Q: The target is a dinitrogenase iron-molybdenum cofactor biosynthesis domain-containing protein from Desulfovibrionaceae.

Target sequence: MPPKPHHPFPTPPCRVCLACHGPRLATLLETATIFRCFALAPDGVAALASWTMPPGGLIALADLLTAADVGHLVCGGATCCCLAPFARRGIAVAAWISGDVADVLPAIAHNRLDALLAPGARPGRIASGPGRPGRPGRRDNLTELLRHE

Starting minibinder: SNKEFARQFKQILELIKKPSPDTKEIYEKLKKLIEKNPKGDPKLISKIKEYLQYFKGWVKYDNQ

Computed backbone of the complex, before any changes:
């Protein structure tokens, strides 16, 4: 049976938002100053809308991305709290990426974004899917239900 | 106080916004902040610990 993995990295064709500071990805998502959206297709890249941090913060940004049919966010360092608004809206986040926009866009187009993982982001510690990697000893399904009781 | 803990964290975030942030300075400031607040807000402590791992990686990389 074919697998159903959805890698958090965007794969063309896609609409992706880059969380930036100037010409590069911001060091942290929460310090980004401009959010630049792009449509990546086999025949090229087209710039779409861009925004500064909206008054409602990352929650409002996630709503803007949803309204623009942008399914991916690419950013630098991000904590679980920062990622939650995007996860709730089905926006996949490729976090812990470092580089200039000019390098990030080709890396996405050629499925090489993993080459831009920041030195502090080991493969087992990147934000992939819902939840944190590398939490040993957690009982994910039953234990979570029982903790709330 | 947790108000002061959060304020000092926000000051460190301003250093991160610089165009070429000093990753060693940021790492040491975050480490010191957590050491001074062992009973601080657990959510903020957890957040700072996530960032410490990231900046520790950059400090190692920059030293090569």
């Amino acid at each position: 049976m074919p697998p159903k993995p959805h890698h958090p990295f965007p794969t063309p064709p896609c609409r992706v938002c880059l969380a930036c500071h100037g010409p590069r990805l911001a060091t942290l998502l929460e310090t980004a100053t401009i959010f630049r959206c792009f449509a990546l297709a086999p025949d090229g890249v087209a710039a779409l809308a861009s925004w500064t941090m909206p008054p409602g913060g990352l929650i409002a940004l996630a709503d803007l991305l949803t309204a623009a049919d942008v399914g991916h966010l690419v950013c630098g360092g991000a904590t679980c709290c920062c990622l939650a608004p995007f996860a709730r809206r089905g926006i996949a986040v490729a976090a812990w990426i470092s580089g200039d926009v000019a390098d990030v866009l080709p890396a996405i187009a050629h499925n090489r974004l993993d080459a831009l993982l920041a030195p502090g982001a080991r493969p087992g510690r990147i934000a992939s899917g819902p939840g944190r990697p590398g939490r040993p000893g957690r009982r994910d399904n039953l234990t979570e239900l029982l903790r709330h009781e | 106080s947790n108000k002061e803990f959060a304020r000092q964290f926000k000051q460190i975030l301003e250093l991160i916004k610089k165009p070429s942030p000093d990753t060693k300075e940021i790492y040491e400031k975050l480490k010191k902040l957590i050491e001074k607040n062992p009973k601080g807000d657990p959510k903020l402590i957890s957040k700072i610990k996530e960032y410490l791992q990231y900046f520790k990686g950059w400090v190692k990389y920059d030293n090569q």

A: Every structure and binding outcome here is computed, not measured.

Q: What do the binder edits Lys47 to Arg, Tyr51 to Phe and Tyr54 to Met do to the predicted interaction?

A: They loosen it, and no reliable pose emerges. All sit on helix 3. Originally, Lys47 forms a salt bridge with the target's Glu30, Tyr51 hydrogen-bonds to that glutamate, and Tyr54 rests against the target's Leu28, Trp96 and Ala118. Arg keeps the charge, but Phe lacks the hydroxyl and Met the ring, so either loss could matter.

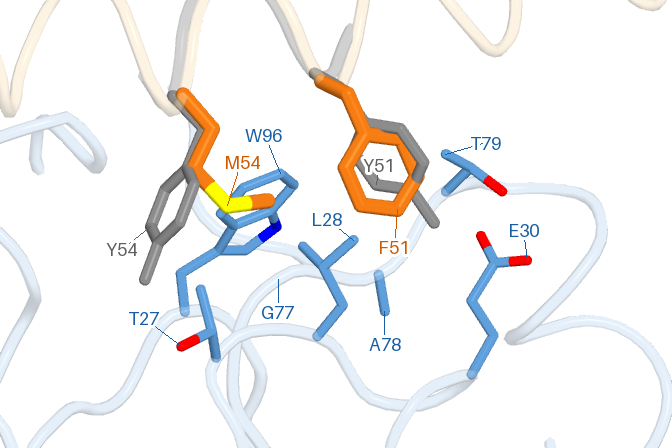
Tyr54 to Met and Tyr51 to Phe on the earlier pose, near target Leu28, Glu30 and Trp96, with old side chains gray, new ones orange and target residues blue. Each close-up shows one of several predicted models, with close polar atoms joined by dashes; the discussion ignores those that don't recur across predictions.

Q: Does a variant with Leu13 to Ile, Glu50 to Gln and Phe55 to Leu show enhanced predicted affinity over the baseline, the best design so far?

A: No, greatly diminished, with no dependable pose. In the baseline, Leu13 on helix 1 touches the target's Glu30, Glu50 its Thr79, and Phe55 its Thr27 and Leu28. The smaller Leu may cover that last patch poorly, but the edits cannot be separated.

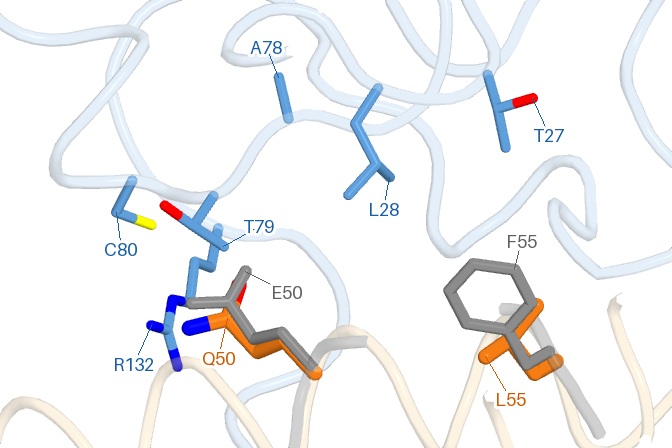
Glu50 to Gln and Phe55 to Leu on the earlier pose, near target Thr27, Leu28 and Thr79.

Q: If Glu50 to Asp is made alone, does predicted binding suffer?

A: No, it improves, and this becomes the baseline. Glu50 lies against the target's Thr79, whereas the shorter Asp only grazes Thr79 and Arg125. The binder shifts, its Ile16 leaves the target's Thr27, and its Tyr54 gains contact with Thr27, including a hydrogen bond to the backbone. The benefit may come from that reseating.

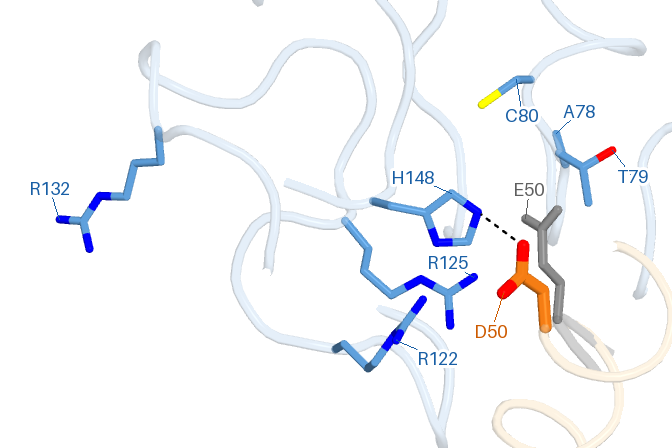
Glu50 to Asp, near target Thr79 and Arg125.

Q: What verdict do you give Asp22 to Glu, Ser46 to Tyr and Gly57 to Asp?

A: Very unfavourable; predicted binding drops sharply and the pose is uncertain. Asp22 on helix 2 and Ser46 on helix 3 have no stable target contact, while Gly57 just brushes the target's Pro119 and Gly120. A charged side chain might crowd that loop in this arrangement.

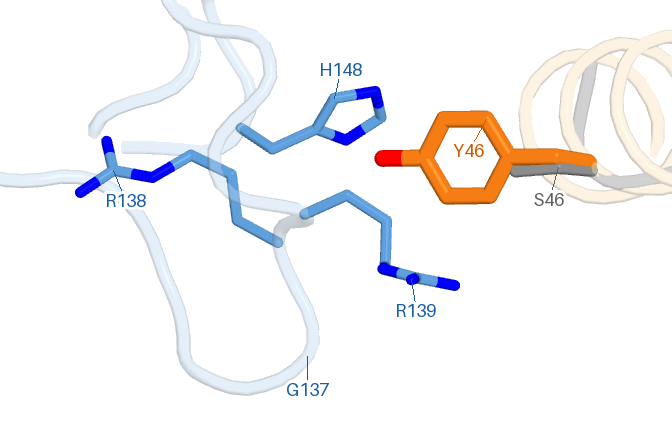
Ser46 to Tyr on the earlier pose, near target Arg138, Arg139 and His148.

Q: What does Ile26 to Leu do to the modelled interaction?

A: It loosens it greatly, leaving no trustworthy pose. Ile26, on helix 2, makes no consistent target contact, so the contacts do not explain this. The different branching may disturb packing among the binder's own helices.

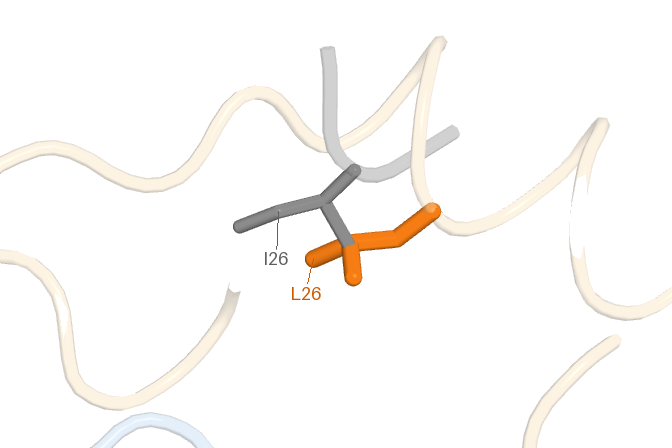
Ile26 to Leu, with no target residue near enough to draw.

Q: Do Lys18 to Phe, Tyr51 to Asn and Tyr54 to Glu enhance predicted affinity?

A: No, it is much diminished, and the binder cannot be placed reliably. Lys18, in a loop, only skims the target's His21, but the tyrosines together cover its Leu28, Thr79, Trp96 and Ala118. Smaller polar side chains, one of them charged, probably suit that largely nonpolar surface badly.

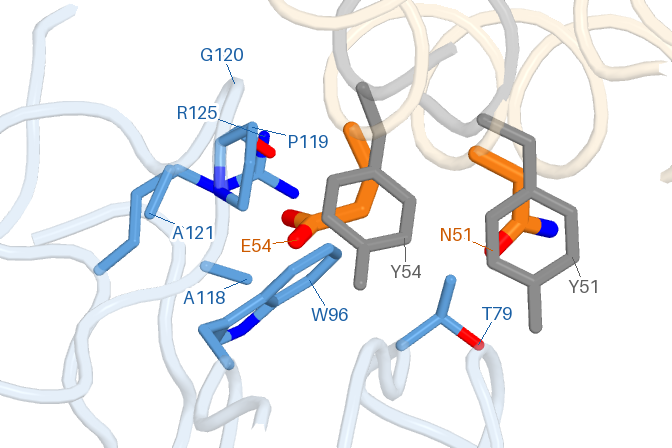
Tyr54 to Glu and Tyr51 to Asn on the earlier pose, near target Thr79, Trp96 and Ala118.

Q: With Lys17 to Gly, Tyr51 to Ile and Gln53 to Val, does binding suffer?

A: Yes, it is predicted to suffer badly, with no settled pose. In the baseline, Lys17 touches the target's Thr31 and hydrogen-bonds through its backbone to His21, and Gln53 meets the target's Arg122. Gly may make the binder's loop too flexible, and Ile cannot reproduce Tyr51's hydrogen bond to the target's Glu30.

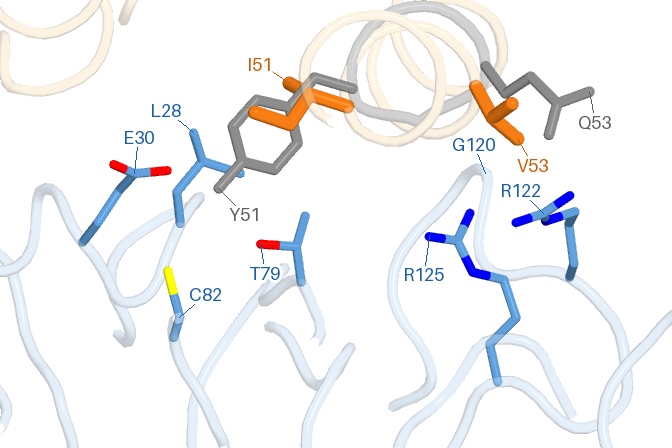
Tyr51 to Ile and Gln53 to Val on the earlier pose, near target Leu28, Glu30 and Arg122.

Q: What is the verdict on Pro19 to His, Asp50 to Thr and Tyr51 to Phe?

A: Strongly unfavourable; computed binding falls and the placement is unclear. Pro19 sits at the fringe of the target's His21 and Arg24, and Asp50 is similarly peripheral. The missing Tyr51 hydroxyl is again a suspect, though losing proline's stiffness could also contribute.

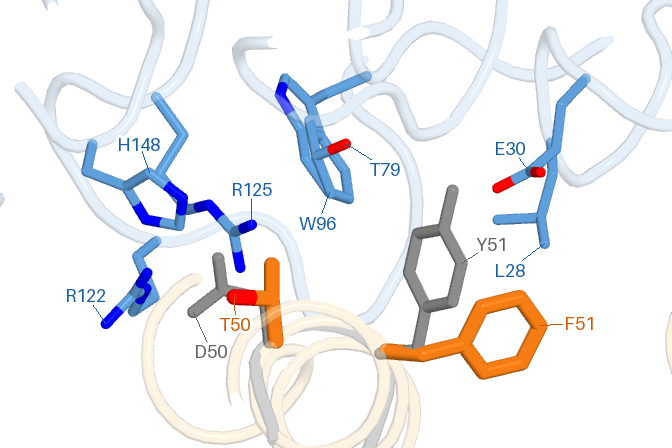
Tyr51 to Phe and Asp50 to Thr on the earlier pose, near target Glu30, Thr79 and Arg125.

Q: What do Lys17 to Tyr, Lys18 to Gln and Lys47 to Ile do to the interaction?

A: They loosen it considerably in the prediction, which gives no firm pose. The edits remove positive charge from the loop beside the target's His21 and Thr31, and from helix 3. Ile cannot form Lys47's salt bridge with the target's Glu30, a plausible cost that is not tested alone.

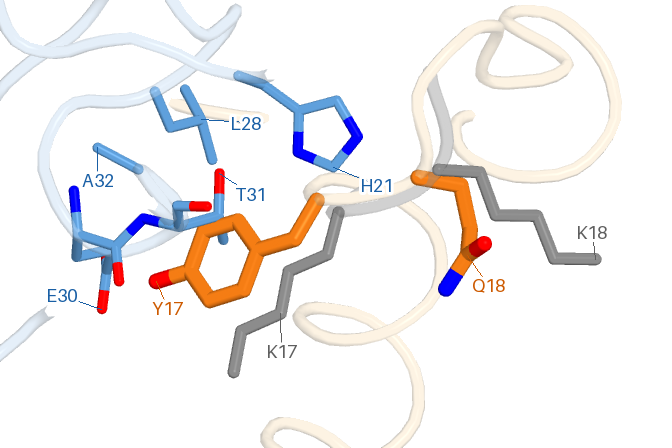
Lys17 to Tyr and Lys18 to Gln on the earlier pose, near target His21 and Thr31.

Q: Is predicted affinity enhanced by Tyr51 to Phe with Phe55 to Tyr?

A: No, it is heavily diminished, and the pose is unresolved. Both rings remain, but a hydroxyl moves. It leaves position 51, where it bonds to the target's Glu30, for position 55, which faces the target's Thr27 and Leu28. Both the lost bond and a buried polar group could be costly.

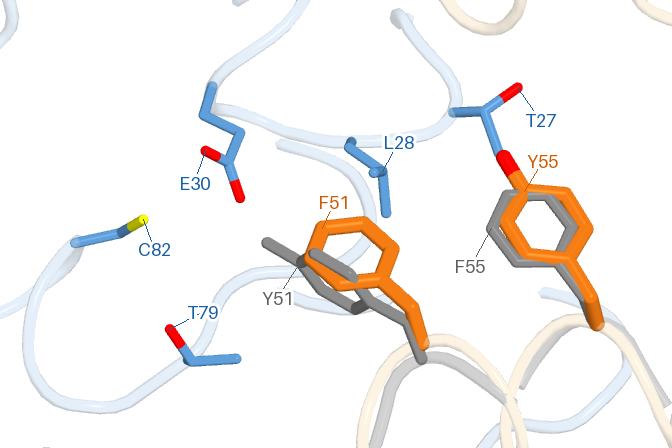
Tyr51 to Phe and Phe55 to Tyr on the earlier pose, near target Thr27, Leu28 and Glu30.

Q: If Ile16 to Asn and Ser46 to Tyr are made, does predicted binding suffer?

A: No, it improves greatly, and both edits enter the baseline. Ile16, in the loop, leans on the target's Leu28 and Thr31; Asn gives up Leu28 but hydrogen-bonds to Thr31, whose hydroxyl suits an amide. The binder's Lys17 also reaches the target's Thr33, Trp58 reaches Thr27, and Tyr54 bonds to the backbone of Gly77. Tyr46 has no lasting contact, so Asn16 has the more visible role, but neither is isolated.

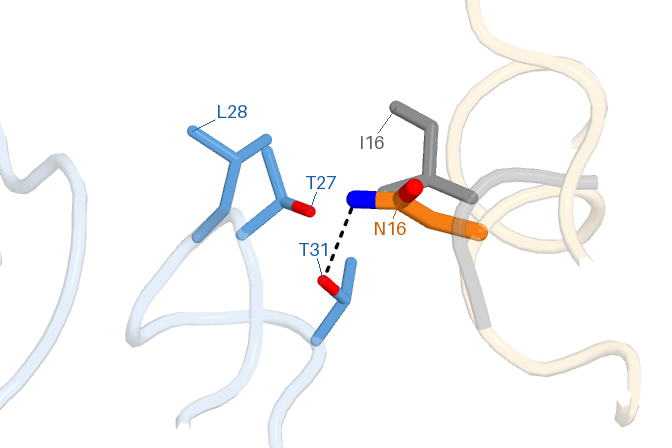
Ile16 to Asn, near target Thr27, Leu28 and Thr31.

Q: What verdict does Gly57 to Asp get by itself?

A: Very unfavourable; predicted binding goes well down. Asp presses on the target's Pro119 and Gly120, which Gly only brushes, and the binder's Tyr54 loses its bond to the target's Gly77. The carboxylate gains no salt bridge here, so it may be paying for burial without compensation.

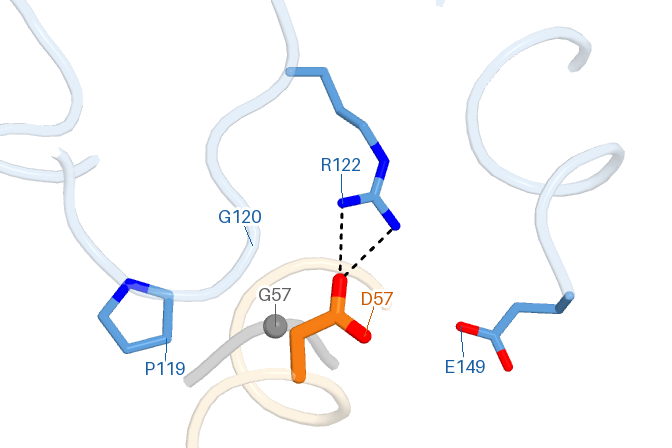
Gly57 to Asp, near target Pro119, Gly120 and Arg122.

Q: What does Lys49 to Arg do to the predicted interaction?

A: Nothing notable; the interaction holds, and the baseline keeps Lys. Neither side chain engages the target consistently from this helix 3 position, and the charge is unchanged.

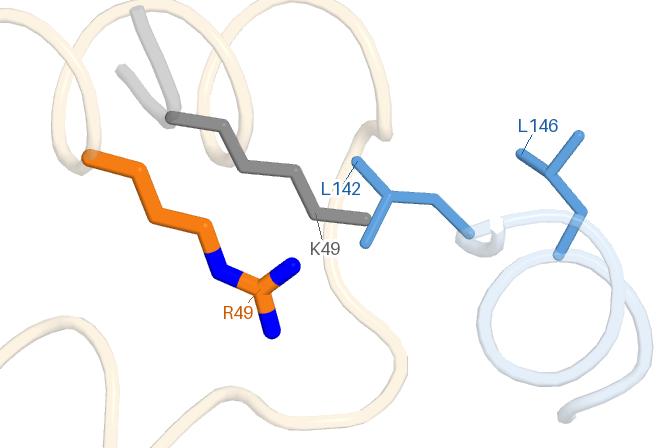
Lys49 to Arg, near target Leu142 and Leu146.

Q: Do Leu13 to Met, Tyr46 to His and Tyr51 to His give enhanced predicted affinity?

A: No, much diminished, without a credible pose. Leu13 lies against the target's Glu30 and Thr31, while Tyr46 has no regular partner. His can donate a hydrogen bond, but it is shorter than Tyr51 and may fail to reach the target's Glu30 while covering Leu28.

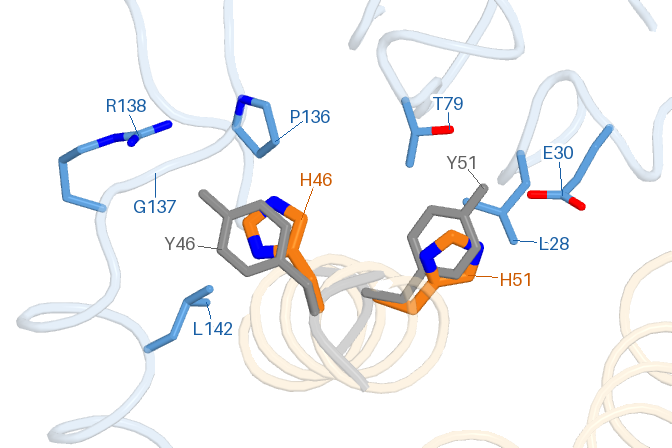
Tyr51 to His and Tyr46 to His on the earlier pose, near target Leu28, Glu30 and Thr79.

Q: With Asp22 to Glu, Lys29 to Tyr and Gly57 to Asp, does binding suffer?

A: No, it is predicted to improve, and all are carried forward. The pose shifts and helix 2 engages. Positions 22 and 29 previously have no stable contact; now Glu22 forms a salt bridge with the target's Arg24 and a backbone hydrogen bond to Thr27, while Tyr29 covers Leu28 and Thr31 and bonds to Glu30. The binder's Glu25 also engages the target's His21 and Arg24, as Leu13 lets go and Asn16 loses its hydrogen bond.

Asp57 now pairs with the target's Arg125, which may help explain why it is tolerated here. Tyr29 is the only edit not tried before, but its effect could depend on the others.

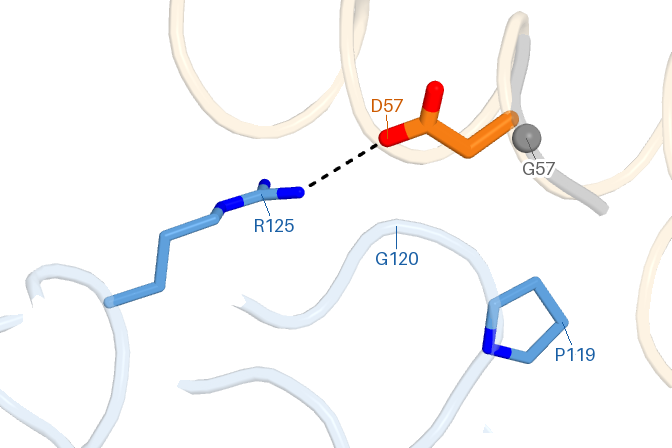
Gly57 to Asp, near target Pro119, Gly120 and Arg125.

Q: What is the verdict on Tyr54 to Trp, Trp58 to Gln and Tyr61 to Ile?

A: Strongly unfavourable; modelled binding drops steeply. The original helix 3 rings span the target's Thr27, Leu28, Trp96, Ser98 and Pro119, and none of the replacements holds a contact. The binder moves, and its Glu22 and Glu25 lose interactions with the target's Arg24. These rings probably position the whole binder.

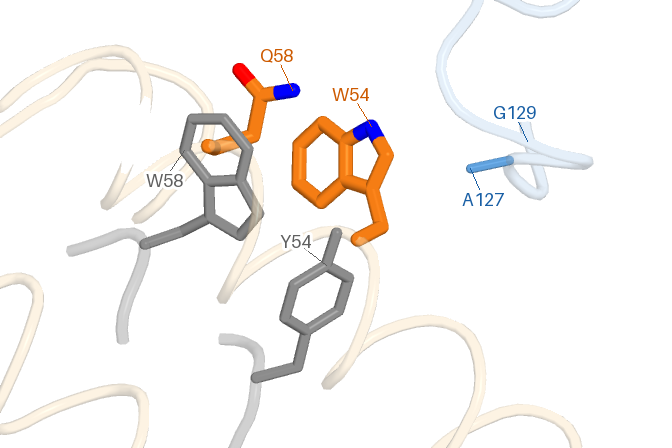
Tyr54 to Trp and Trp58 to Gln, with the old binder laid onto the new pose, near target Ala127 and Gly129.

Q: What do Tyr46 to Ser and Asp50 to Glu do to the predicted interaction?

A: They loosen it greatly. Both restore starting residues, and the binder adopts a different pose. Position 46 still has no stable contact, while Glu50 rests on the target's Thr79 and bonds to the backbone of Cys80, more than Asp does. As with the earlier Glu to Asp edit, the longer side chain may favor a poorer placement, though Ser46 could share the blame.

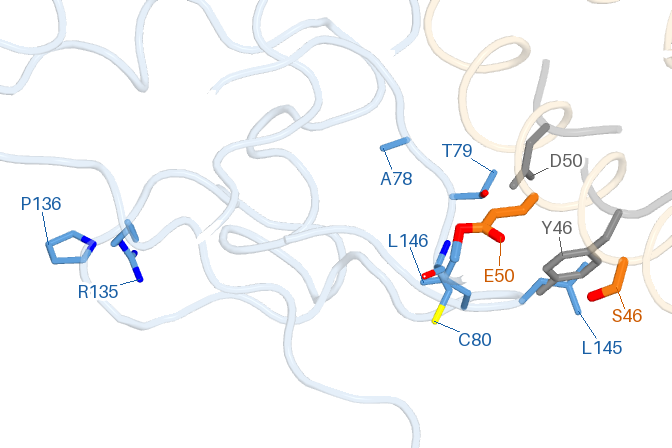
Asp50 to Glu and Tyr46 to Ser, near target Thr79 and Cys80.

Q: Do Glu25 to Ile and Tyr61 to His enhance predicted affinity?

A: No, it is sharply diminished, with no convincing pose. Glu25 hydrogen-bonds to the target's His21, Thr27 and Thr31 and forms a salt bridge with Arg24, and an Ile side chain can do none of this. That is the likelier cause, although His may also cover the target's Pro119 less well than Tyr61.

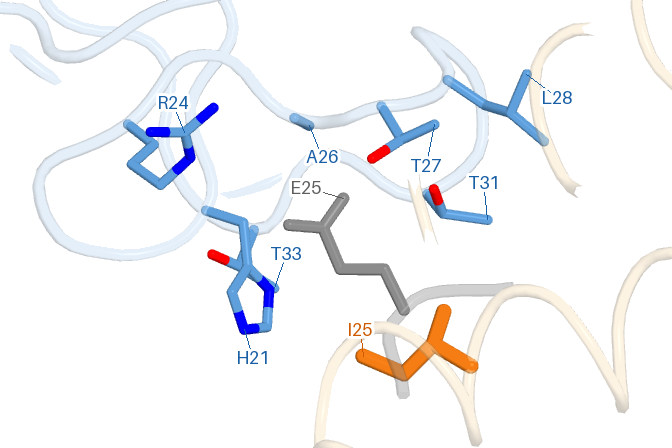
Glu25 to Ile, near target His21, Arg24, Thr27 and Thr31.

Q: If Ile26 to Leu, Ile45 to Asp and Asp50 to Val are made, does predicted binding suffer?

A: No, it improves, and the edits are kept. Val50 nestles against the target's Thr79 and Trp96, a fitting place for a small nonpolar group, where Asp makes little contact. Leu26, harmful earlier when that position was away from the target, now extends Ile's contact with the target's Thr27 to Leu28. Position 45 stays out of contact.

The pose shifts, bringing the binder's Tyr46 onto the target's Thr79 and Glu25 against Ala26 and Thr31. The Glu25 bond to the target's His21 and the Asp57 salt bridge are lost. No single edit can take the credit.

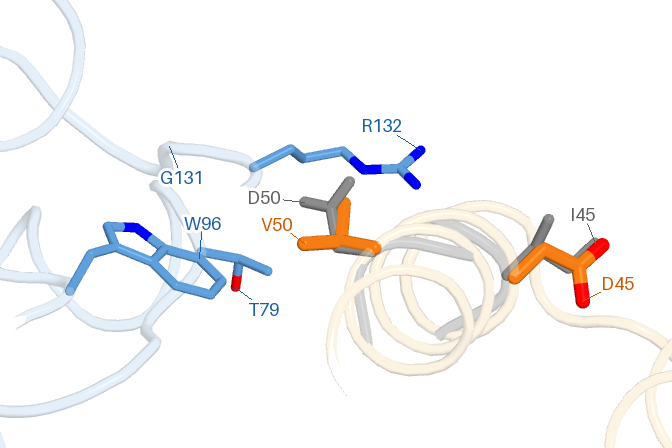
Asp50 to Val and Ile45 to Asp, with the old binder laid onto the new pose, near target Thr79 and Trp96.

Q: Which design is best overall?

A: That last variant, which has a confidently modelled interface and is predicted to bind far better than the start. It carries Asn16, Glu22, Leu26, Tyr29, Asp45, Tyr46, Val50 and Asp57.

Final sequence: SNKEFARQFKQILELNKKPSPETKELYEYLKKLIEKNPKGDPKLDYKIKVYLQYFKDWVKYDNQ

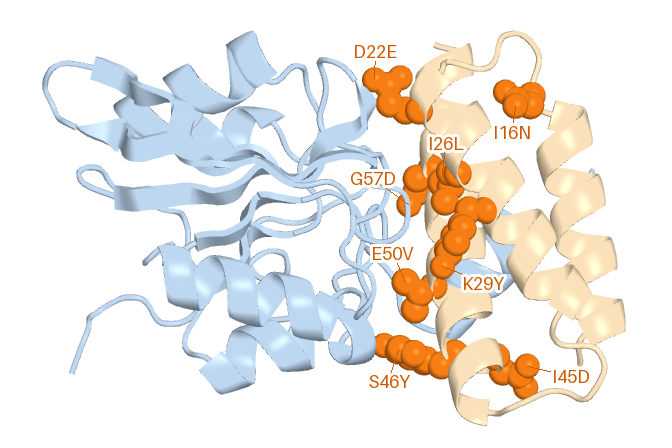
The final complex, with the target pale blue, the binder pale orange and side chains that differ from the start as orange spheres.

Q: What does this target want from a binder?

A: The predictions favor aromatic side chains along helix 3: Tyr51 and Tyr54 over the target's Leu28 and Trp96, and Trp58 and Tyr61 at its Pro119. They favor surrounding the target's Glu30 with a positive charge from Lys47 and hydroxyls from Tyr29 and Tyr51. On helix 2, they favor acidic Glu25 facing the target's Arg24, Thr27 and Thr31, with Glu22 alongside. Compact nonpolar side chains suit the final pose at position 26, beside the target's Leu28, and position 50, beside its Thr79 and Trp96.

They disfavor Glu at 50 and variants that replace Tyr51, strip the other helix 3 rings, or remove the charge at 25 or 47, although most of that evidence comes from combined edits. Leu26 and Asp57 each lower predicted binding when tried alone yet appear in the best design, so they are best not copied without the surrounding edits.